Researcher: The surface this binder covers is an exposed strand edge, a helix beside it and some neighbouring loops, on a YbgC/FadM family acyl-CoA thioesterase from Rhodospirillaceae.

The target sequence is MYHSNYLNFAERARTEMVRTLGIRQSDLAAGGKGHAFAVRHMGVDFLKPARLDDLLEVETAVVEVGGASMELAQIISRLDDGAVLVRLQVRLAYISLADGKPARIPPGLKAPMQAPMQAKVNETNERL

The starting minibinder, 68 residues long, is GPTVIEFLVRGRPARAVIEPDGAATFAIPRPPASPDEPDEVRYRFYIARDRRQARRLLRFIRRRYLAR

A model of the two together, with the target as the first chain:
Amino acid sequence: MYHSNYLNFAERARTEMVRTLGIRQSDLAAGGKGHAFAVRHMGVDFLKPARLDDLLEVETAVVEVGGASMELAQIISRLDDGAVLVRLQVRLAYISLADGKPARIPPGLKAPMQAPMQAKVNETNERL
Amino acid sequence: GPTVIEFLVRGRPARAVIEPDGAATFAIPRPPASPDEPDEVRYRFYIARDRRQARRLLRFIRRRYLAR
């Protein structure tokens, strides 16, 4: 499997994560026009190749939410045996499409993104 | 454009986005890992690159999450 396919899969998962969070937030429907999340940095570890017919799972977790940015961790694994194939760390910026400048993430969108993945583990990194 | 299907998995919103070429992404809410884990927005995303994979994935999703 080509490495660019993994990046496409990860992008789809991030898009759907943002969409699902926005659907739970009425403010996103009203305030989501004219803004977008843009990738500012991506780190990728290719650990194992996928086989031709592998079905894939992408897990996406919010690591940290800042005022105008957020950090995500993503894992792409093989469905059959759970083998981890790719790890990604992604930094997104929330930008105004009118001028391309960073904009503050609205509180109604920020709160669901800051919900702890595991409350007992690392709450000090989940703010803003 | 893509077809978006919204449905429930154990009372929580789930979504499938199906592209015109048959590729699909399923966003399925994760159950809490333990009784102590707070209810949170966590999703598993399953990716199918084409219609054949999408059909296999749909059967897996139905068995794993929708069969009852």
């Amino acid at each position: 499997m080509y490495h660019s396919n993994y990046l496409n899969f990860a992008e789809r998962a991030r898009t759907e994560m943002v969409r699902t969070l926005g659907i739970r937030q009425s403010d996103l429907a009203a305030g989501g026009k004219g803004h977008a999340f843009a990738v500012r940095h991506m780190g990728v570890d290719f650990l194992k190749p996928a086989r031709l017919d592998d079905l894939l799972e992408v897990e996406t977790a919010v690591v940290e939410v800042g005022g105008a940015s957020m950090e995500l961790a993503q894992i792409i694994s093989r469905l059959d045996d759970g083998a981890v194939l790719v790890r990604l760390q992604v930094r997104l910026a929330y930008i105004s499409l009118a001028d391309g400048k960073p904009a503050r993430i609205p509180p109604g969108l920020k709160a669901p993104m800051q919900a702890p993945m595991q409350a007992k583990v690392n709450e000090t990194n989940e703010r803003l | 454009g893509p077809t978006v299907i919204e449905f429930l998995v154990r009372g929580r919103p789930a979504r499938a986005v199906i592209e015109p070429d048959g590729a699909a992404t399923f966003a399925i809410p994760r159950p809490p890992a333990s009784p102590d884990e707070p209810d949170e927005v966590r999703y598993r995303f399953y990716i199918a690159r084409d219609r054949r994979q999408a059909r296999r994935l749909l059967r897996f999703i139905r068995r794993r999450y929708l069969a009852r």

How does it sit?

Modeller: All the structures and outcomes here are computed, and none is measured. The binder's fourth strand pairs with the target's strand at Leu56 and Val58, laying side chains against the target helix that runs from Phe9 to Leu21. The binder's own helix covers the target's loop residues Leu55 and Leu79. Each step mutates the parent, meaning the best design so far.

Researcher: Take Y43A/Q53H. Binder Tyr43 rests on target Thr20, while Gln53, in the binder's helix, touches target Leu55 and hydrogen-bonds to the Asp54 backbone. How would you characterise the effect?

Modeller: Predicted binding is essentially unaltered, so the parent stays. His53 keeps only the Leu55 contact, but binder Ala43 and Val41 gain backbone hydrogen bonds to target Thr60 and Val62. Longer strand pairing may offset the losses.

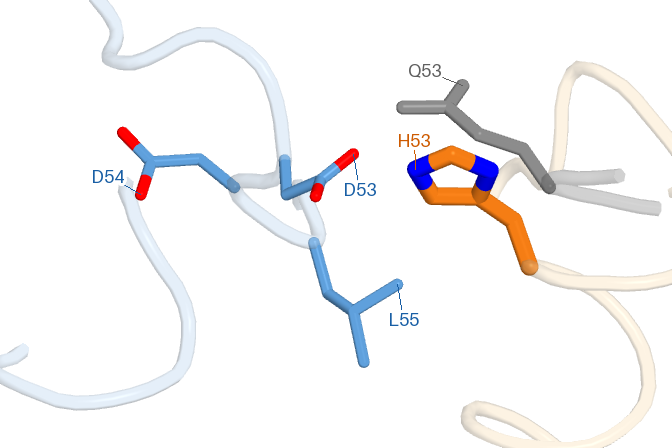
Q53H beside target Asp53, Asp54 and Leu55, with the old side chain gray, the new one orange and target residues blue. These views use one predicted model apiece and draw its polar contacts as dashes; the text follows the consensus of the predictions, so the two can differ.

Researcher: On the binder's pairing strand, Arg44 forms a salt bridge with target Glu57, and Ile47 packs against target Phe9 and Val58. Does R44E/I47M do anything to binding?

Modeller: Yes, it is predicted to weaken it, and no reliable pose emerges. Glutamate would face a like charge, and methionine is floppier than isoleucine. Either could be responsible.

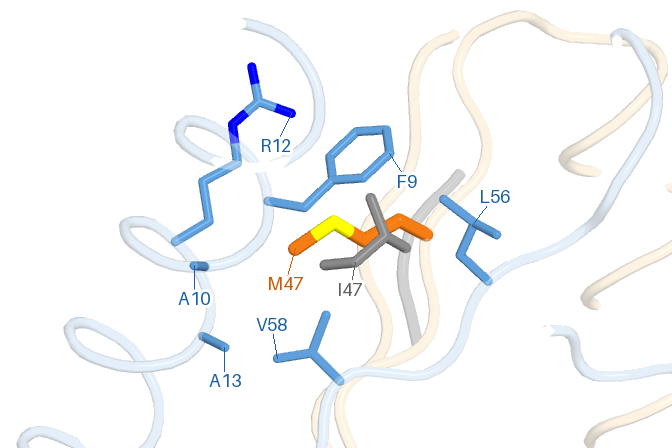
I47M with target Phe9, Arg12, Leu56 and Val58.

Researcher: What is expected of I47T/F60A? It changes Ile47 again, along with Phe60, which reaches from the binder's helix to target Leu79.

Modeller: Probably diminished binding, with the binder's placement uncertain. Both mutations remove hydrophobic surface, which plausibly loosens the two contacts.

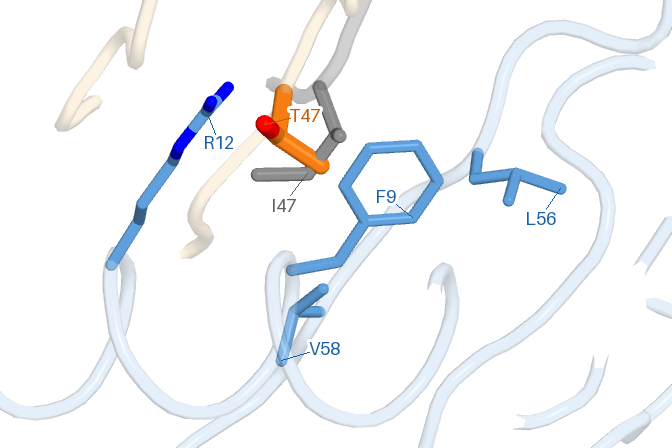
I47T with target Phe9, Arg12, Leu56 and Val58.

Researcher: Does E6N/I47T improve recognition? Here the Ile47 mutation is paired with one at Glu6, on the binder's first strand, which has no stable target contact.

Modeller: No, predicted recognition worsens, and the pose is again unresolved. Suspicion falls on threonine, whose hydroxyl may suit target Phe9 and Val58 poorly, though it never appears alone.

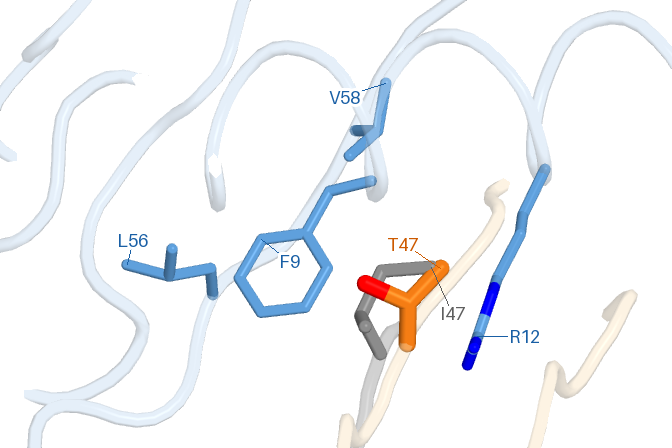
I47T near target Phe9 and Val58.

Researcher: Binder Phe45 lies against target Ala13, Glu16, Met17 and Val58. Arg49, in a binder loop, touches target Phe9 and bonds to the Leu52 backbone. Is F45M/R49W a gain, a loss or neutral?

Modeller: Neutral, as modelled. The pose shifts, with Met45 retaining Ala13, Glu16 and its backbone bond to Val58, and Trp49 lying on Phe9. Binder Val41 gains target Val62 and Met113, perhaps compensating for thinner packing at 45.

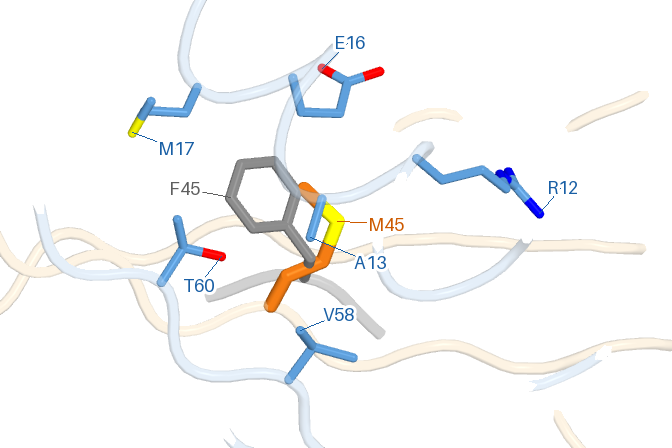
F45M among target Ala13, Glu16, Met17 and Val58.

Researcher: Characterise R42F/F60Y. Arg42, on the binder's pairing strand, only grazes target Glu59 and Met117, and Phe60 sits on target Leu79.

Modeller: Computed binding hardly moves. Phe42 reaches target Pro116, Met117 and Lys120, and Tyr60 still covers Leu79. Extra contact evidently need not bring an advantage.

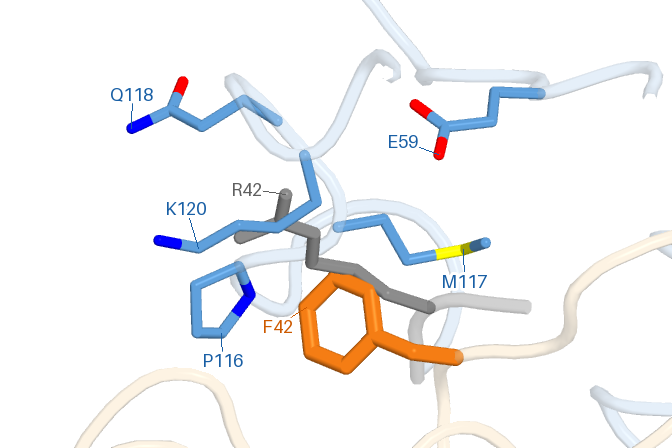
R42F with target Glu59, Pro116, Met117 and Lys120.

Researcher: Does E6A/R49K make any difference? Binder Glu6 has no steady partner, while Arg49 contacts target Phe9 and Leu52.

Modeller: Not really, the prediction is neutral. In a shifted pose, Lys49 merely brushes target Leu52 and Asp53, and binder Arg15 loses its salt bridge to target Glu16. Neither original side chain seems essential.

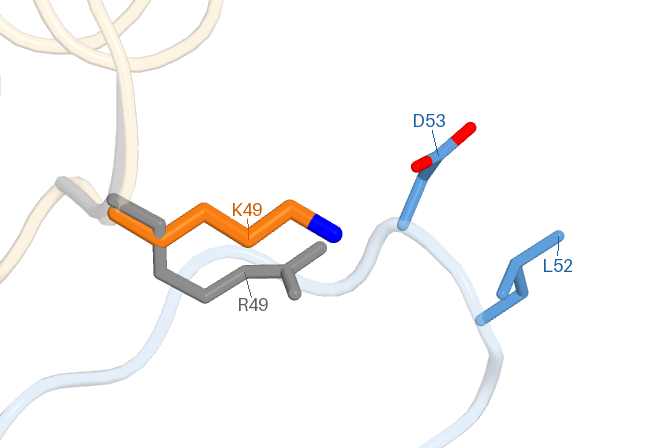
R49K near target Leu52 and Asp53, with the old binder laid onto the new pose.

Researcher: What should we expect from R42P/A48G? Both are on the binder's pairing strand, where Arg42 skims target Glu59 and Met117, and Ala48 holds no contact.

Modeller: Probably unchanged binding. Pro42 just reaches target Thr60, and binder Arg52 gains a salt bridge to target Asp53, while Ile47 leaves target Val58. Proline and glycine usually destabilise strands, and the contacts don't explain this tolerance.

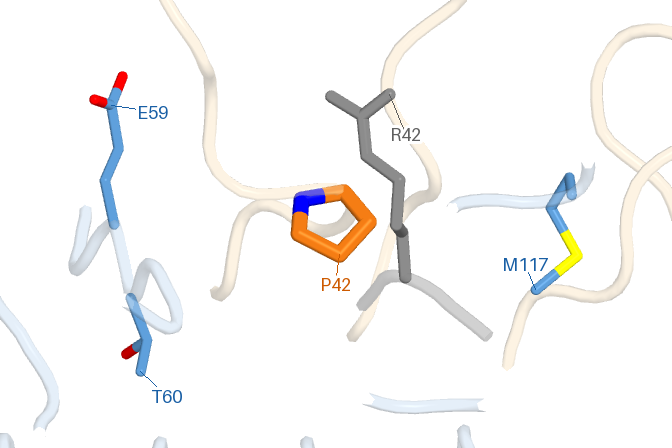
R42P beside target Glu59, Thr60 and Met117.

Researcher: Does V41H/Q53S improve recognition? Binder Val41 packs against target Leu21, and Gln53 meets target Asp54 and Leu55.

Modeller: No, it is predicted to worsen, without a dependable pose. A larger, polar ring may fit badly beside Leu21, although serine's shorter reach could also matter.

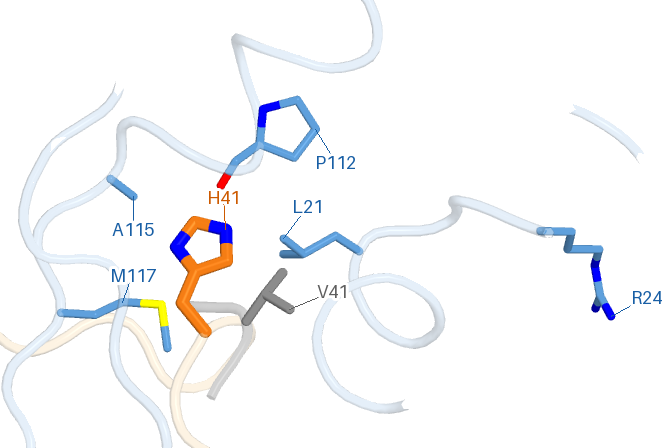
V41H with target Leu21, Arg24, Ala115 and Met117.

Researcher: Gain, loss or neutral for A33R/R42V? Ala33 is in a binder loop with no lasting target contact, and Arg42 has only its glancing ones at target Glu59 and Met117.

Modeller: A large predicted gain, and this becomes the parent. Arg33 finds no steady partner, but Val42 packs on target Glu59 and Ala61. The pose shifts, bringing binder Val41 onto target Val62 and Tyr43 onto target Met17 and Leu21. Valine favours strands and may settle the pairing, though its share cannot be separated from Arg33's.

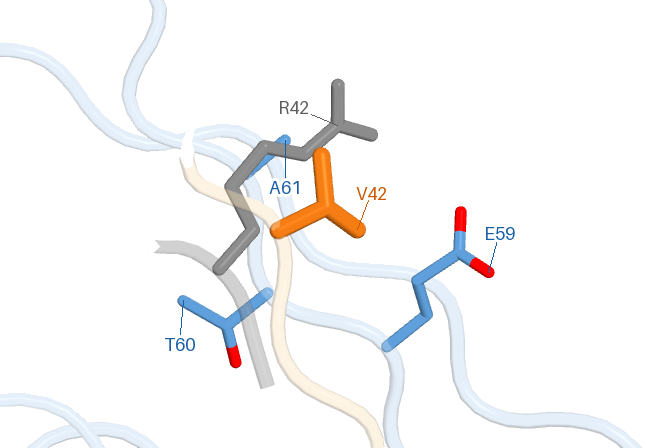
R42V against target Glu59, Thr60 and Ala61, with the old binder laid onto the new pose.

Researcher: In this parent, binder Arg49 bonds to the backbone of target Leu52, and Leu66, in the binder's helix, touches target Leu128. Characterise R49A/L66R.

Modeller: Strongly unfavourable: predicted binding suffers badly. The pose moves and neither new residue keeps a contact. Position 49 has accepted other long side chains, so the cause could be alanine's shortness or the charge replacing Leu66.

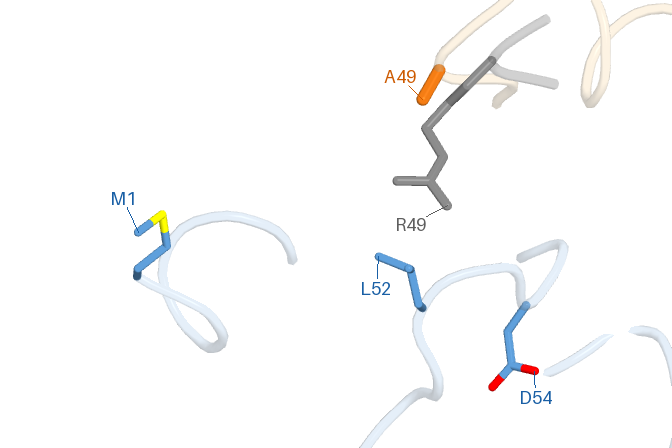
R49A near target Met1, Leu52 and Asp54.

Researcher: Does A14S/D39M affect binding? Ala14, on the binder's second strand, lightly touches target Thr20, and Asp39, in a binder loop, rests on target Pro116.

Modeller: Yes, modelled binding weakens sharply, and no trustworthy pose remains. Such modest contacts don't account for that, so the binder's own shape may be disturbed.

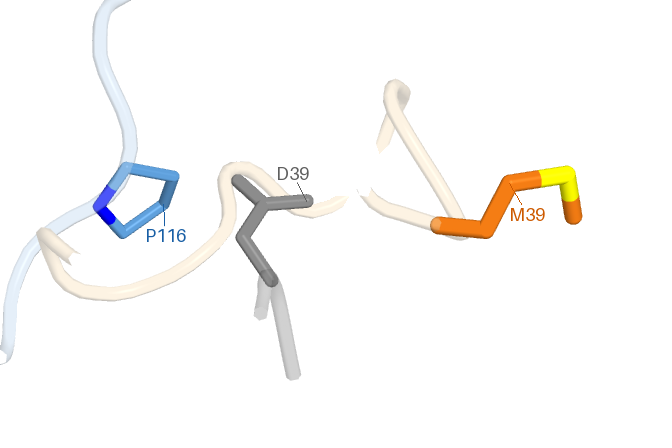
D39M beside target Pro116, with the variant laid onto the earlier design's pose.

Researcher: What is the expected outcome of T25S/F45H? Thr25, on the binder's third strand, grazes target Arg12, and Phe45 now packs on target Arg12, Ala13 and Glu16.

Modeller: Probably improved binding, and both mutations are carried forward. Ser25 and His45 keep the same contacts, while binder Arg15 adds packing on target Thr20. A polar ring may suit the charged flanks of this site, but serine could contribute too.

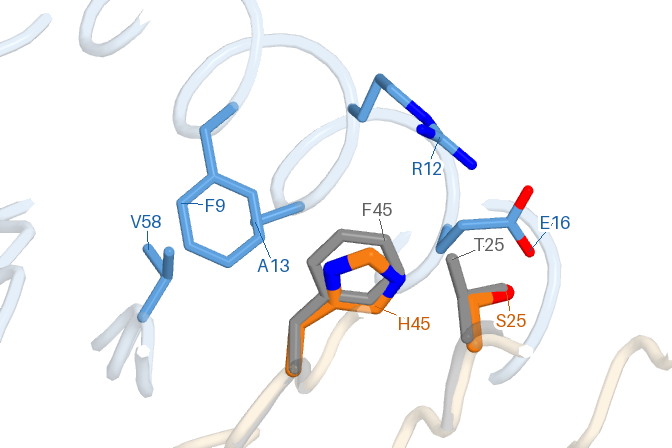
F45H and T25S with target Phe9, Arg12, Ala13, Glu16 and Val58.

Researcher: Does Y43N/I47A improve recognition? Binder Tyr43 now covers target Met17, Thr20 and Leu21, with a backbone bond to Thr60, and Ile47 meets target Phe9 and Arg12.

Modeller: No, predicted recognition is far worse. In the shifted pose Asn43 makes only faint contacts, Ala47 keeps just Phe9, and binder Val41 loses its backbone bond to target Val62. Lost packing on the helix is a likely cause. Alanine was tolerated at 43 earlier, but the tyrosine covered less then.

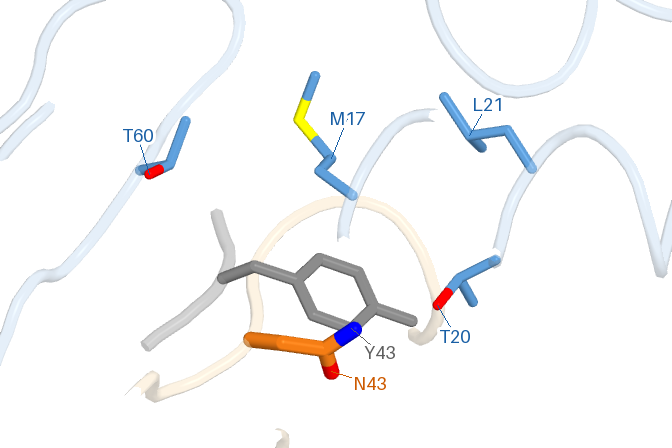
Y43N with target Met17, Thr20, Leu21 and Thr60.

Researcher: How would you label R12L/V41K? Arg12, on the binder's second strand, touches target Pro116. Binder Val41 nestles among target Leu21, Val62 and Met113 through Pro116.

Modeller: A large predicted loss. Leu12 touches target Ala119 instead. Lys41 keeps the backbone bond to Val62 but packs only on Gln114, suggesting that a long, charged side chain cannot fill this mostly hydrophobic pocket.

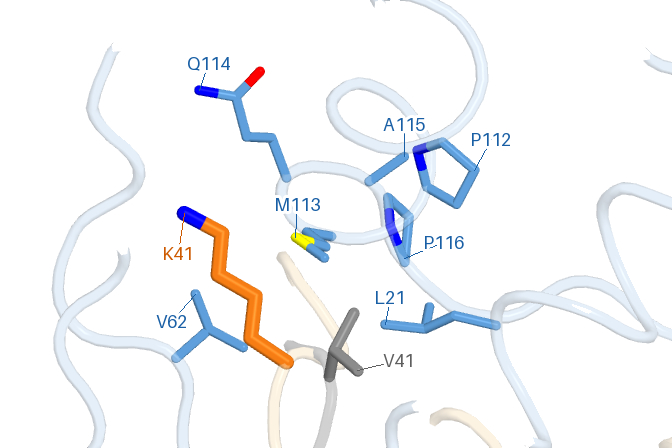
V41K among target Leu21, Val62, Met113, Gln114 and Pro116.

Researcher: Characterise R49Y/R56I. Binder Arg49 now skims target Asp53 and Asp54, while Arg56, in the binder's helix, forms a salt bridge with Asp53 and lies on target Leu55.

Modeller: Binding is predicted to stay about the same, so the parent is retained. Tyr49 picks up target Phe9, and Ile56 keeps Leu55. The salt bridge seems dispensable, or else the new packing makes up for it.

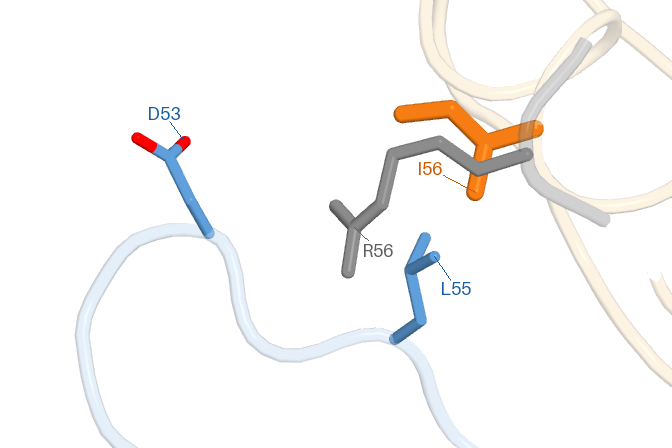
R56I beside target Asp53 and Leu55.

Researcher: Does V41P/F60L change binding? Binder Val41 fills its pocket and bonds to the target's Val62 backbone, and Phe60 covers target Leu79.

Modeller: Yes, predicted binding falls steeply. The pose shifts, Pro41 has no stable contact, and Leu60 only brushes target Leu55 and Leu79. Proline lacks the backbone NH used in strand pairing, which probably adds to the damage from lost packing.

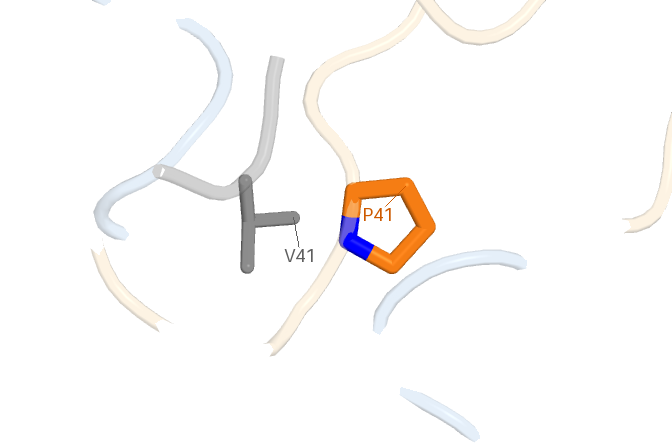
V41P with the old binder laid onto the new pose and no target residue close enough to draw.

Researcher: What is expected of A14V/E40H? Binder Ala14 grazes target Thr20, and Glu40, in the loop before the pairing strand, grazes target Pro116.

Modeller: Probably much diminished binding, with no credible pose. The contacts offer little explanation. As with A14S/D39M, position 14 and this loop change together, so either may be the sensitive spot.

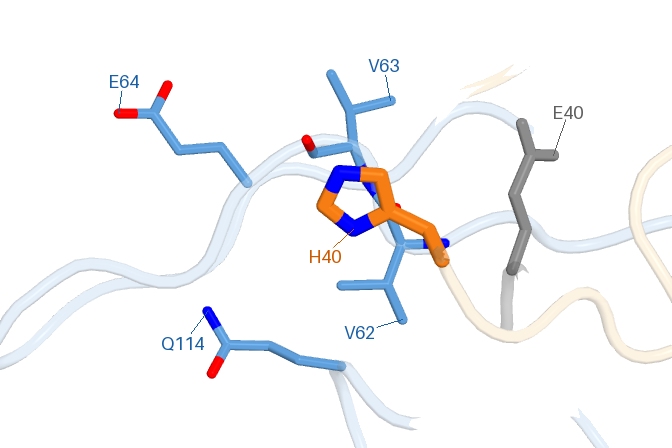
E40H near target Val62, Val63, Glu64 and Gln114.

Researcher: Does Y46N/R56N improve recognition? Tyr46, on the binder's pairing strand, hydrogen-bonds to target Glu57 and packs on it and Leu79. Binder Arg56 meets target Asp53 and Leu55.

Modeller: No, computed recognition worsens greatly and the placement becomes uncertain. Losing the ring between Glu57 and Leu79 is a plausible cause. Position 56 accepted isoleucine, but asparagine might cover Leu55 less well.

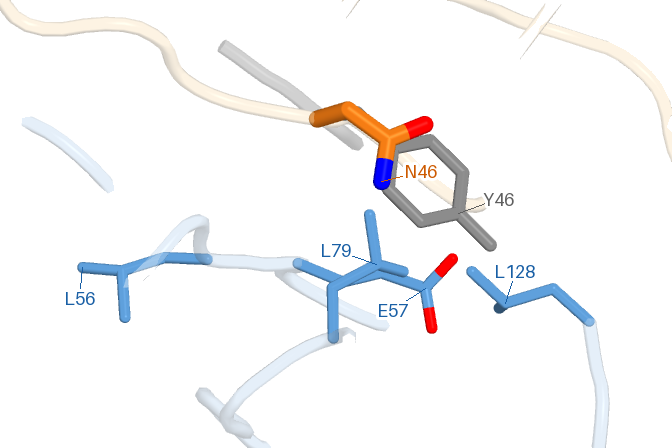
Y46N with target Leu56, Glu57, Leu79 and Leu128.

Researcher: Which design comes out best overall?

Modeller: The one carrying T25S/A33R/R42V/F45H. It is predicted to bind far better than the starting design, with a confidently modelled interface.

Its sequence is GPTVIEFLVRGRPARAVIEPDGAASFAIPRPPRSPDEPDEVVYRHYIARDRRQARRLLRFIRRRYLAR

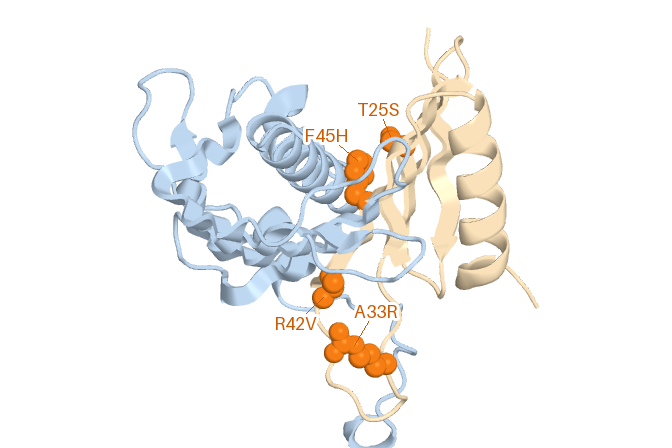
The final complex, with the target pale blue, the binder pale orange and side chains that differ from the start shown as orange spheres.

Researcher: So what does this target want from a binder?

Modeller: The predictions favour a strand paired along the target's exposed edge, with binder positions 41, 43 and 45 bonding to the backbones of Val62, Thr60 and Val58. The face towards the target's helix does best with a compact hydrophobic valine at 41, tyrosine at 43 over Met17 and Leu21, histidine at 45 between Arg12 and Glu16, and isoleucine at 47 against Phe9.

On the other face, they favour valine at 42, arginine at 44 for the target's Glu57 and Glu59, and tyrosine at 46 beside Leu79, which an aromatic residue at binder position 60 also covers. Binder positions 49, 53 and 56 allow some variety.

They disfavour designs with histidine, lysine or proline at 41, a negative charge at 44, asparagine at 46, or any of the replacements tried for Ile47. Changes to binder Ala14, Asp39, Glu40 and Leu66 also warrant caution. Because the mutations come in pairs, each of these single-position preferences remains an inference.